The binder covers a largely helical surface of an HTH MarR-type domain-containing protein from bacteria. One side of this surface is a helix bearing exposed hydrophobic residues, a run of polar side chains and a glutamate. The other offers exposed backbone groups, another glutamate and a pair of arginines.

Target sequence: MKEDEIEKDASRLANLTFTLLSTCQQKESILAEQYGLTQAEFRCLKLFEKKETVNNKTIAKRMNLSASRLTRIIDGLVAKGYTEREINPSDRRNMDVTLSKKGAQLVQKLDHAYVNIHKELLENIELSQHKPLIYAMTNLLGAMEKWLAK

Starting design, a 94-residue minibinder: SEAALRKVEANILADKALKALAFAGDKEGAKRTLDYLIANVDDKNARGFSEYFKRLVEAAPGPVDPNAIDDFEDNMLQILNQEEFMARLELASQ

Folding the sequences together gives this model.
């Protein structure tokens, strides 16, 4: 009984996490489209959070990107007027990406829109389940981080 | 089943052709290939990505943004590779 139930729950969890990942990526694409961004441009802008400037090596590491794909993403954001390049004077292969005024305003709007989407998701879930959901997700992420640290 | 595996393999080939057609700027070929994918993928998110990308191809005044092509491929390959893995696993376990 205990063994069979664990295997069934593990199978359910595997399917749920896979489906959740792809669904979240589609949600990102939908939001990005509303603001005239590619999905990758949206994810890149999210890395700024409240910062004005982020280094190119940080972006590449956080997004798991090759240099050529990162260059194209930044080119797209520069072309749209959201970011500017600033070559590091002490290392020309090292580049800072800085939000323009227009870019900073966009990041603020994206942060708000991202929260609002999740608010809409919660509206389709019983209020009594909101905290249990957050706790379950927190526990799952903790277990995944522990598994990855092995 | 063998039929399920062959269907996924055909979808993967169509997706590869789509990538090449989109990068080459062949919008009519890309649209036909997207119609095939929309009709043949089982996964709702794979269909949604295909429908979205078709709108991008239709709306683009010139070539499709290479970043949008890369985004589509990352999303689609993740789903299609998982479907292929599951189909092969199921076939091996009979």
């Amino acid at each position: 009984m205990k063994e069979d139930e664990i295997e069934k729950d593990a199978s359910r969890l595997a399917n749920l996490t896979f489906t959740l990942l792809s669904t979240c990526q589609q949600k990102e694409s939908i939001l990005a489209e509303q603001y005239g961004l590619t999905q990758a441009e949206f994810r890149c802008l999210k890395l700024f959070e409240k910062k004005e400037t982020v280094n190119n090596k940080t972006i590449a590491k956080r997004m798991n990107l090759s240099a050529s794909r990162l260059t194209r993403i930044i080119d797209g954001l520069v072309a749209k007027g959201y970011t500017e390049r600033e070559i590091n004077p002490s290392d020309r292969r090292n580049m800072d990406v800085t939000l323009s005024k227009k870019g900073a305003q966009l990041v603020q709007k994206l942060d708000h829109a991202y929260v609002n989407i999740h608010k809409e998701l919660l509206e389709n879930i019983e209020l009594s389940q909101h905290k249990p959901l957050i706790y379950a997700m927190t526990n799952l992420l903790g277990a995944m981080e522990k598994w990855l640290a092995k | 089943s063998e039929a399920a595996l062959r269907k996924v393999e055909a979808n993967i080939l169509a997706d590869k052709a789509l990538k090449a057609l989109a990068f080459a700027g062949d919008k009519e070929g890309a649209k036909r290939t997207l119609d095939y994918l929309i009709a043949n993928v089982d996964d709702k998110n794979a269909r949604g990505f295909s429908e979205y990308f078709k709108r991008l191809v239709e709306a683009a005044p010139g070539p499709v943004d290479p970043n949008a092509i890369d985004d589509f491929e990352d999303n689609m390959l993740q789903i299609l590779n998982q479907e292929e893995f599951m189909a092969r696993l199921e076939l091996a376990s009979q």

The binder meets this surface mainly through helices 3 and 4. Each candidate is made from the parent, the best design so far, and compared with it. All structures and binding outcomes here are predictions, with no experimental measurement behind them.

## Candidate 1: Q78F

Q78F, in helix 4, is computed to be strongly unfavorable. The parent's glutamine rests against target L21 and hydrogen-bonds to target Q25. Phenylalanine cannot make that bond, which may contribute to the loss, but the candidate has no reliable bound model in which to examine the ring.

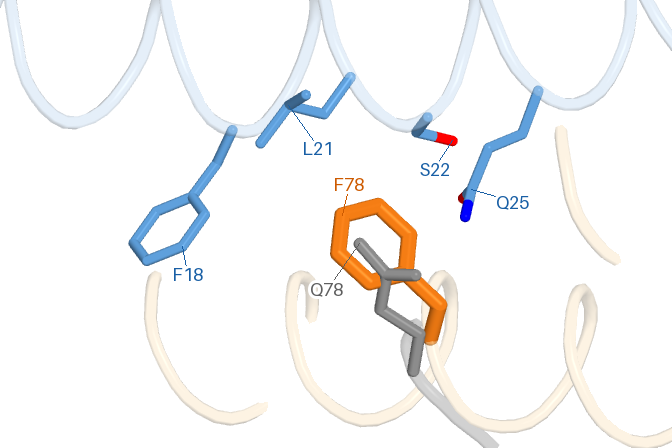
Q78F with target F18, L21, S22 and Q25; in the close-ups the old side chain is gray, the new one orange and the target residues blue. These views use one predicted model apiece and draw its polar contacts as dashes; the description keeps to bonds found in a majority of the models.

## Candidate 2: D71F

The calculation heavily disfavors D71F, also in helix 4. The aspartate lies against target Q39 and A40 and hydrogen-bonds to their backbone. The candidate cannot be placed with confidence, plausibly because a bulky ring with no acceptor atoms is a poor substitute for a small carboxylate so close to the target's main chain.

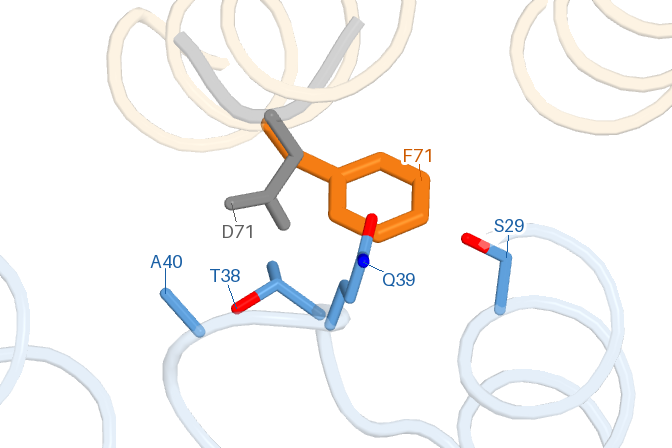
D71F, with the candidate laid onto the parent's pose, beside target S29, T38, Q39 and A40.

## Candidate 3: N45S/N67D

N45S/N67D gives a much poorer predicted binder. In the parent, N45 of helix 3 hydrogen-bonds to target S22 and T23, while N67 of helix 4 sits among target T38, R72 and I73 and bonds to the R72 backbone. Shortening the first or charging the second could be responsible; the candidate's position on the target is too uncertain to tell.

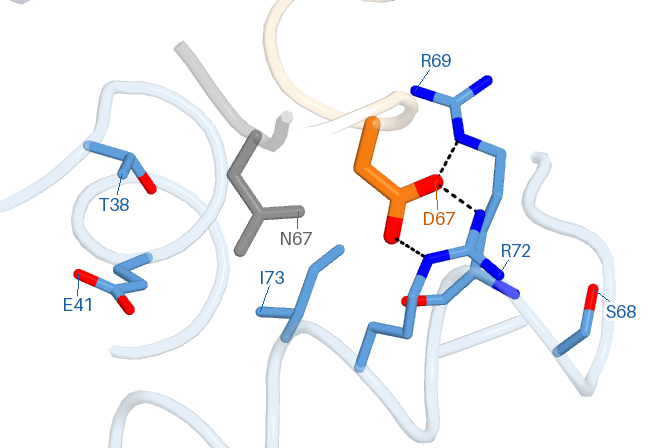
N67D with target T38, E41, S68, R69, R72 and I73.

## Candidate 4: Y52R

The predicted effect of Y52R, in helix 3, is positive. Tyrosine only leans on target E33. Arginine keeps that contact, forms a salt bridge with the same glutamate, touches target I30 and hydrogen-bonds to target Q26 and S29. A long, cationic donor appears well matched to this polar, acidic patch. Y52R is carried forward.

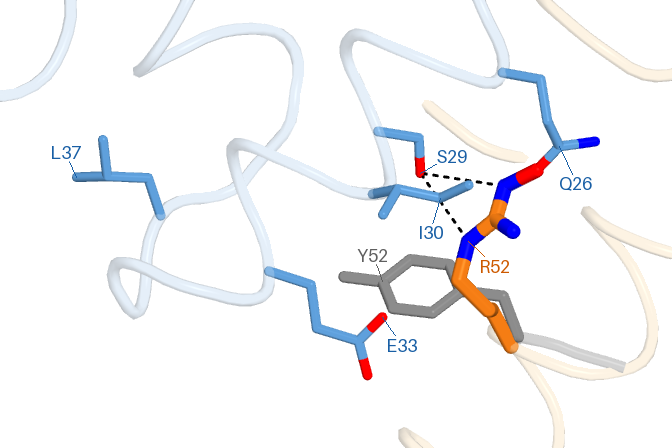
Y52R with target Q26, S29, I30, E33 and L37.

## Candidate 5: N67D

N67D alone is strongly disfavored by the calculation. Aspartate gains a salt bridge to target R72 and a contact with target T38, and binder D71 now pairs with target R69. However, the bond to the R72 backbone and the contact with target I73 disappear, and the new charge lies near target E41. Repulsion and the loss of the amide probably outweigh the added ion pairs.

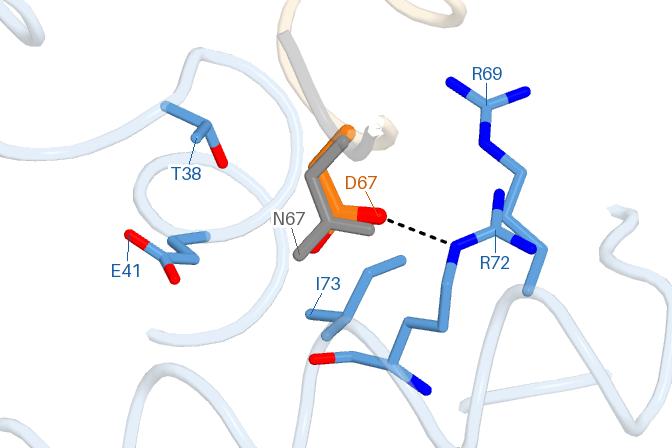
N67D beside target T38, E41, R69, R72 and I73.

## Candidate 6: G48Q/R52V

G48Q/R52V, a pair of helix 3 mutations, has a large negative predicted effect. The parent's G48 only grazes target Q26, whereas its R52 engages target Q26, S29, I30 and E33. Valine cannot supply the arginine's polar bonds, and glutamine may crowd the space left by glycine. No dependable complex emerges, and the two effects are not separated.

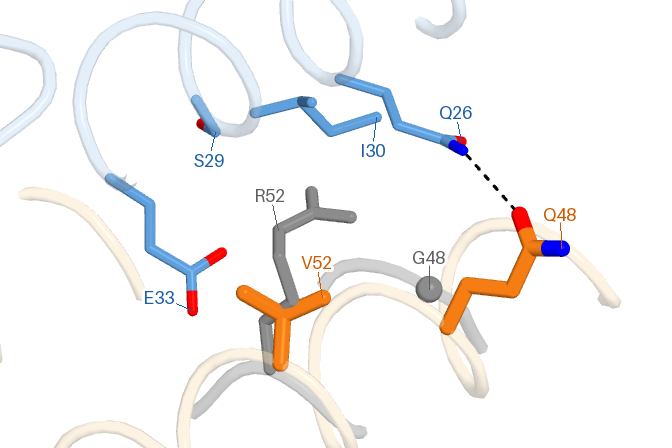
G48Q/R52V with target Q26, S29, I30 and E33.

## Candidate 7: D15T/Q82H

D15T/Q82H is computed to be favorable. Binder position 15, in helix 1, has no consistent target contact before or after, and position 82, in helix 4, lies against target F18 as either residue. Elsewhere, binder R52 settles against target S29 and adds a hydrogen bond to its backbone. These contacts do not show which mutation matters. Both pass into the new parent.

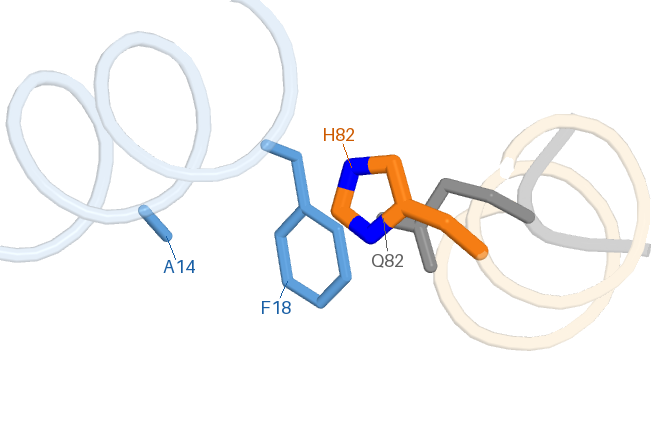
Q82H with target A14 and F18.

## Candidate 8: H82Q

The reversion H82Q is computed to be neutral. Glutamine touches target F18 just as histidine does, so the ring seems to offer no special advantage. This hints that D15T contributes to the preceding gain, although no direct contact explains how. The parent keeps H82.

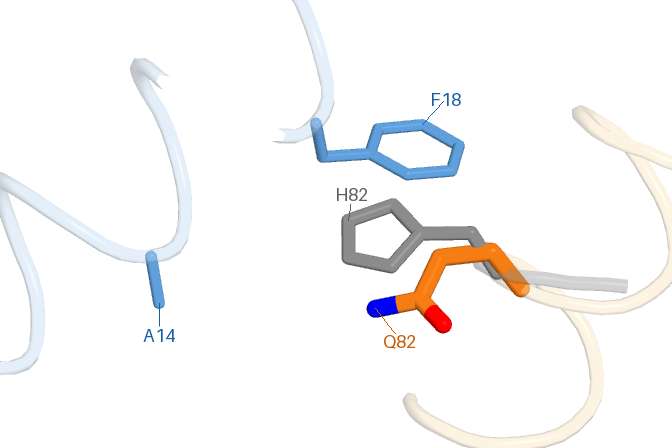
H82Q beside target A14 and F18.

## Candidate 9: I79H

With I79H in helix 4, the design is a far poorer predicted binder. Isoleucine fits against target S22, while histidine only brushes target F18 and S22. Helix 3 is also affected: binder N45 loses its packing on target S22, and both N45 and R52 lose hydrogen bonds to target Q26. The flat, polar ring may disturb how the two binder helices sit on the target.

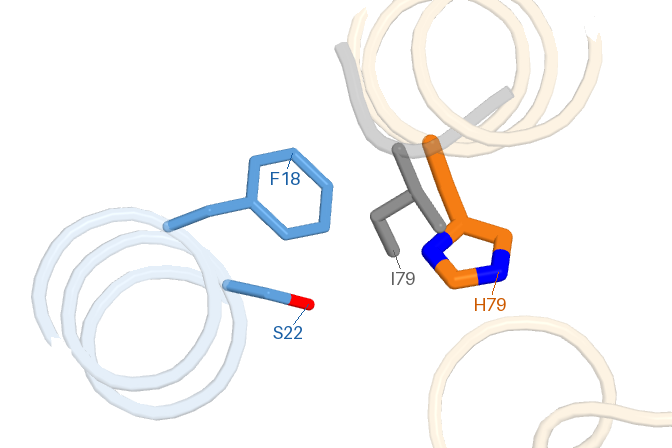
I79H with target F18 and S22.

## Candidate 10: R52K

R52K is computed to be highly unfavorable. Lysine retains the salt bridge to target E33 and a hydrogen bond to target S29, but loses the bonds to target Q26 and the S29 backbone, along with packing against S29 and I30. Binder N45 also loses its backbone hydrogen bond with Q26. Charge alone seems insufficient without the broad, multiple-donor guanidinium group.

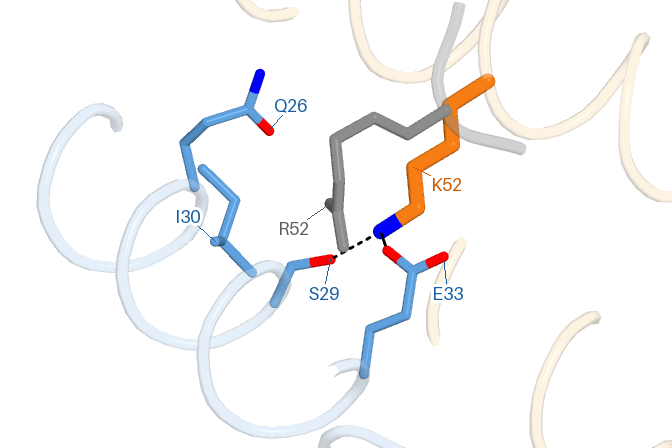
R52K with target Q26, S29, I30 and E33.

## Candidate 11: N67H/Q78N

The predicted effect of N67H/Q78N is strongly negative. Histidine may fit poorly where binder N67 nestles among target T38, R72 and I73, and the shorter amide at binder position 78 may fall short of target L21. Both readings are tentative, since the mutations come together and the bound arrangement is unresolved.

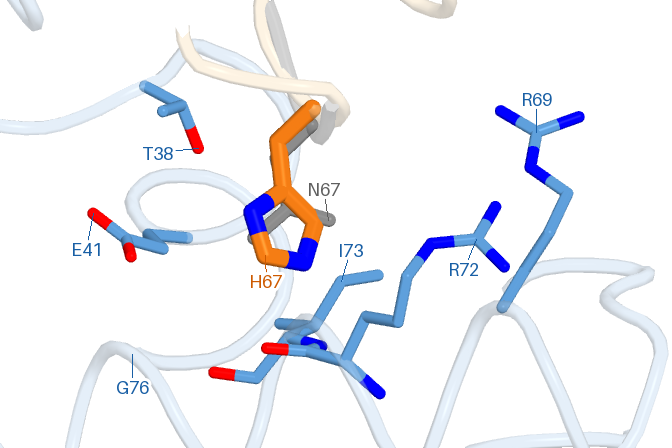
N67H with target T38, E41, R69, R72, I73 and G76.

## Candidate 12: R52Y/N67D

R52Y/N67D is disfavored by a wide margin in the calculation. Tyrosine reduces the arginine's network to packing against target E33, and binder N45 loses its backbone bond with target Q26. Binder D67 again gives up the bond to the target R72 backbone and sits near target E41, despite salt bridges from D67 to R72 and from binder D71 to target R69. The earlier single mutations suggest that both changes carry a cost.

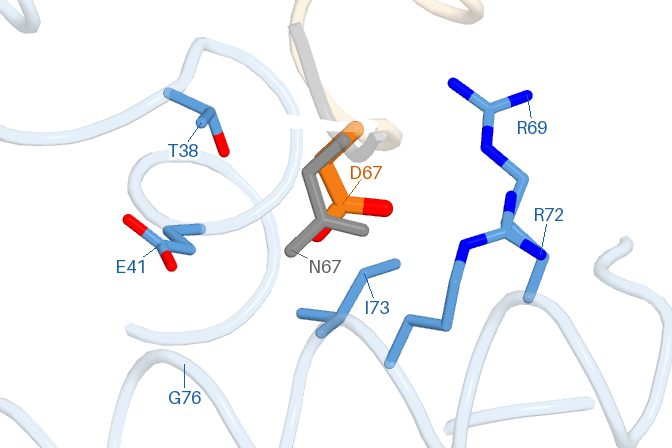
N67D among target T38, E41, R69, R72, I73 and G76.

## Candidate 13: N45S/A68S

N45S/A68S yields a poorer predicted binder. The parent's N45 hydrogen-bonds with target S22, T23 and Q26, which serine scarcely reaches. Binder position 68, in helix 4, makes only glancing contact with target T38 as either residue. The shortened side chain at 45 is therefore the likelier cause, though it is not tested alone.

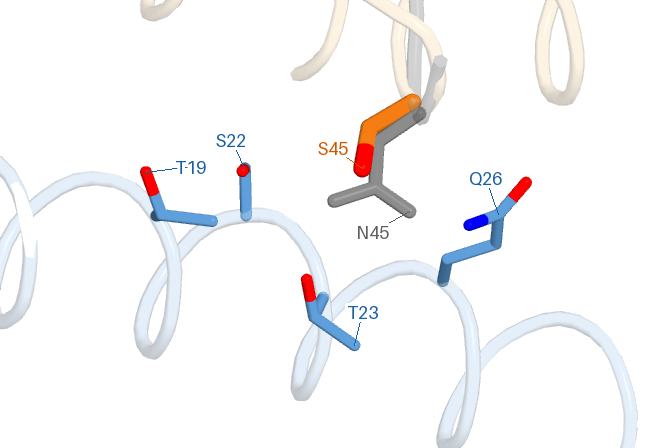
N45S with target T19, S22, T23 and Q26.

## Candidate 14: D74N

The calculation disfavors D74N, in helix 4. Aspartate forms a salt bridge with target R69, whereas asparagine holds no lasting contact with the target. Because the two side chains are nearly the same size and shape, the loss most likely reflects the missing negative charge.

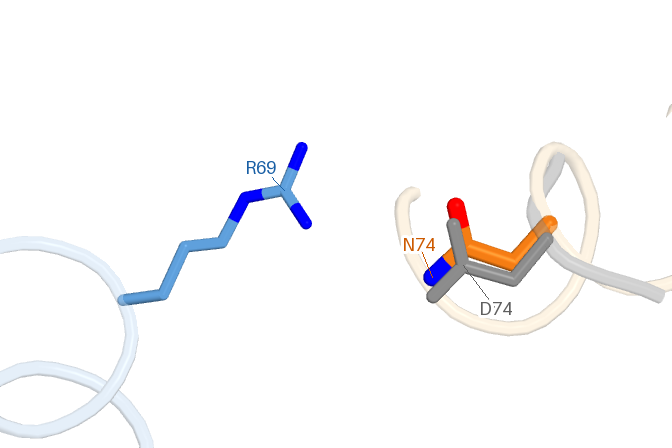
D74N beside target R69.

## Candidate 15: N75R

For N75R, in helix 4, the predicted effect is large and negative. Asparagine hydrogen-bonds to target Q39; arginine instead extends along target Q25 and bonds to target S29. Meanwhile, binder N45 loses its packing against target S22 and its hydrogen bonds with target T23 and Q26. The longer side chain appears to find new partners at the expense of established ones.

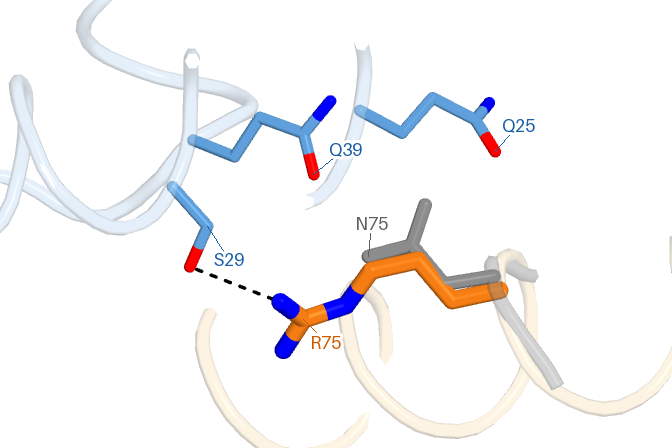
N75R with target Q25, S29 and Q39.

## Candidate 16: D70Y/N75M

D70Y/N75M, both in helix 4, is computed to be very unfavorable. Tyrosine lies against target R69 and R72 but forfeits the aspartate's salt bridges to them. Methionine trades the hydrogen bond to target Q39 for contact with target Q25. Binder N45 and R52 also lose bonds with target Q26 and S29, respectively. Packing seems a poor replacement for these polar pairings, although each mutation's share is unknown.

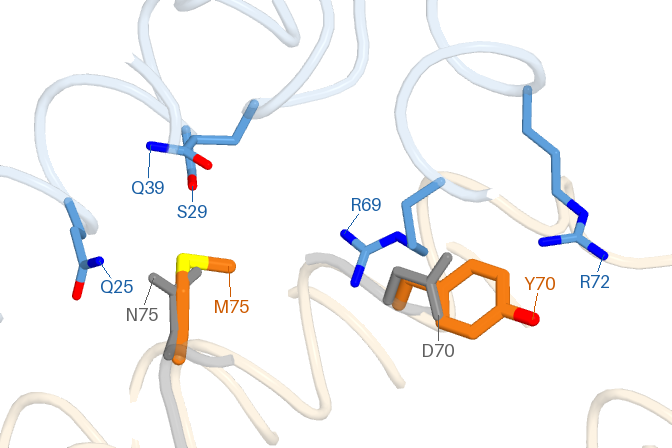
D70Y/N75M with target Q25, S29, Q39, R69 and R72.

## Candidate 17: Q78F

Q78F, now made in the parent carrying D15T/Y52R/Q82H, is favored by the calculation. Here the glutamine only touches target L21, without the hydrogen bond to target Q25 seen in the starting design. Phenylalanine spreads across target F18, L21, S22 and Q25, plausibly burying more nonpolar surface, although binder N45 loses its packing against S22. The mutation is retained.

The contrast with candidate 1 shows a dependence on background. One interpretation is that glutamine now has less to give up; another is that R52 holds the binder steadily enough to accommodate the ring.

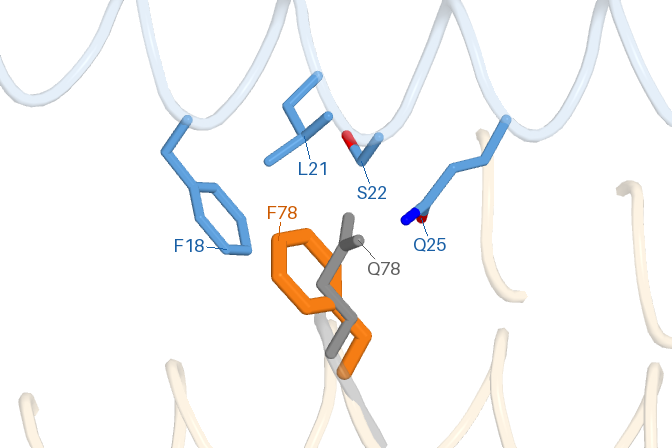
Q78F beside target F18, L21, S22 and Q25.

## The resulting design and the target's preferences

Candidate 17 is the best design overall. It carries D15T/Y52R/Q78F/Q82H, has a confidently modelled interface and is a far better predicted binder than the starting design.

Final sequence: SEAALRKVEANILATKALKALAFAGDKEGAKRTLDYLIANVDDKNARGFSERFKRLVEAAPGPVDPNAIDDFEDNMLFILNHEEFMARLELASQ

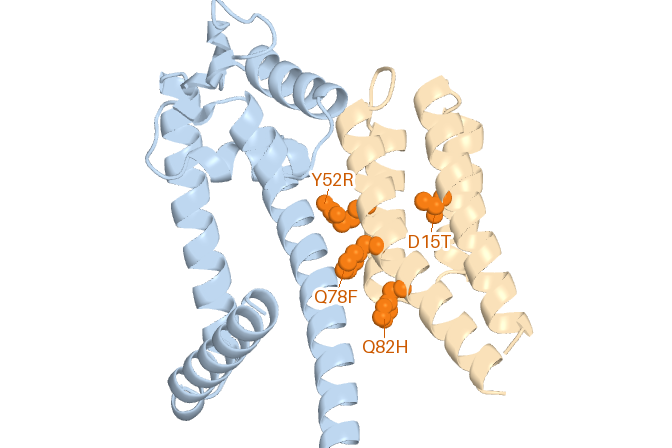
The whole final complex, with the target pale blue, the binder pale orange and the side chains that differ from the start as orange spheres.

On binder helix 3, the predictions favor side chains that make several hydrogen bonds at once: arginine at 52 for target Q26, S29 and E33, and probably asparagine at 45 for target S22 and T23. Binder F49 covers target Q25 and Q26 but is never varied.

On helix 4, they favor a neutral asparagine at 67 for the target R72 backbone, aspartate at 71 for the backbone of target Q39 and A40, and asparagine at 75 for Q39. Acidic residues suit the target's arginines at binder position 74 and, less certainly, at 70. Toward target F18, L21 and S22, the preference is for isoleucine at 79 and, in the improved background, phenylalanine at 78. Position 82 accepts histidine or glutamine.

The predictions argue against a negative charge at binder position 67 near target E41, lysine or tyrosine in place of R52, long side chains at 75, histidine at 79 and a bulky ring at 71. Across the series, they disfavor new salt bridges or packing obtained at the cost of hydrogen bonds involving the backbone.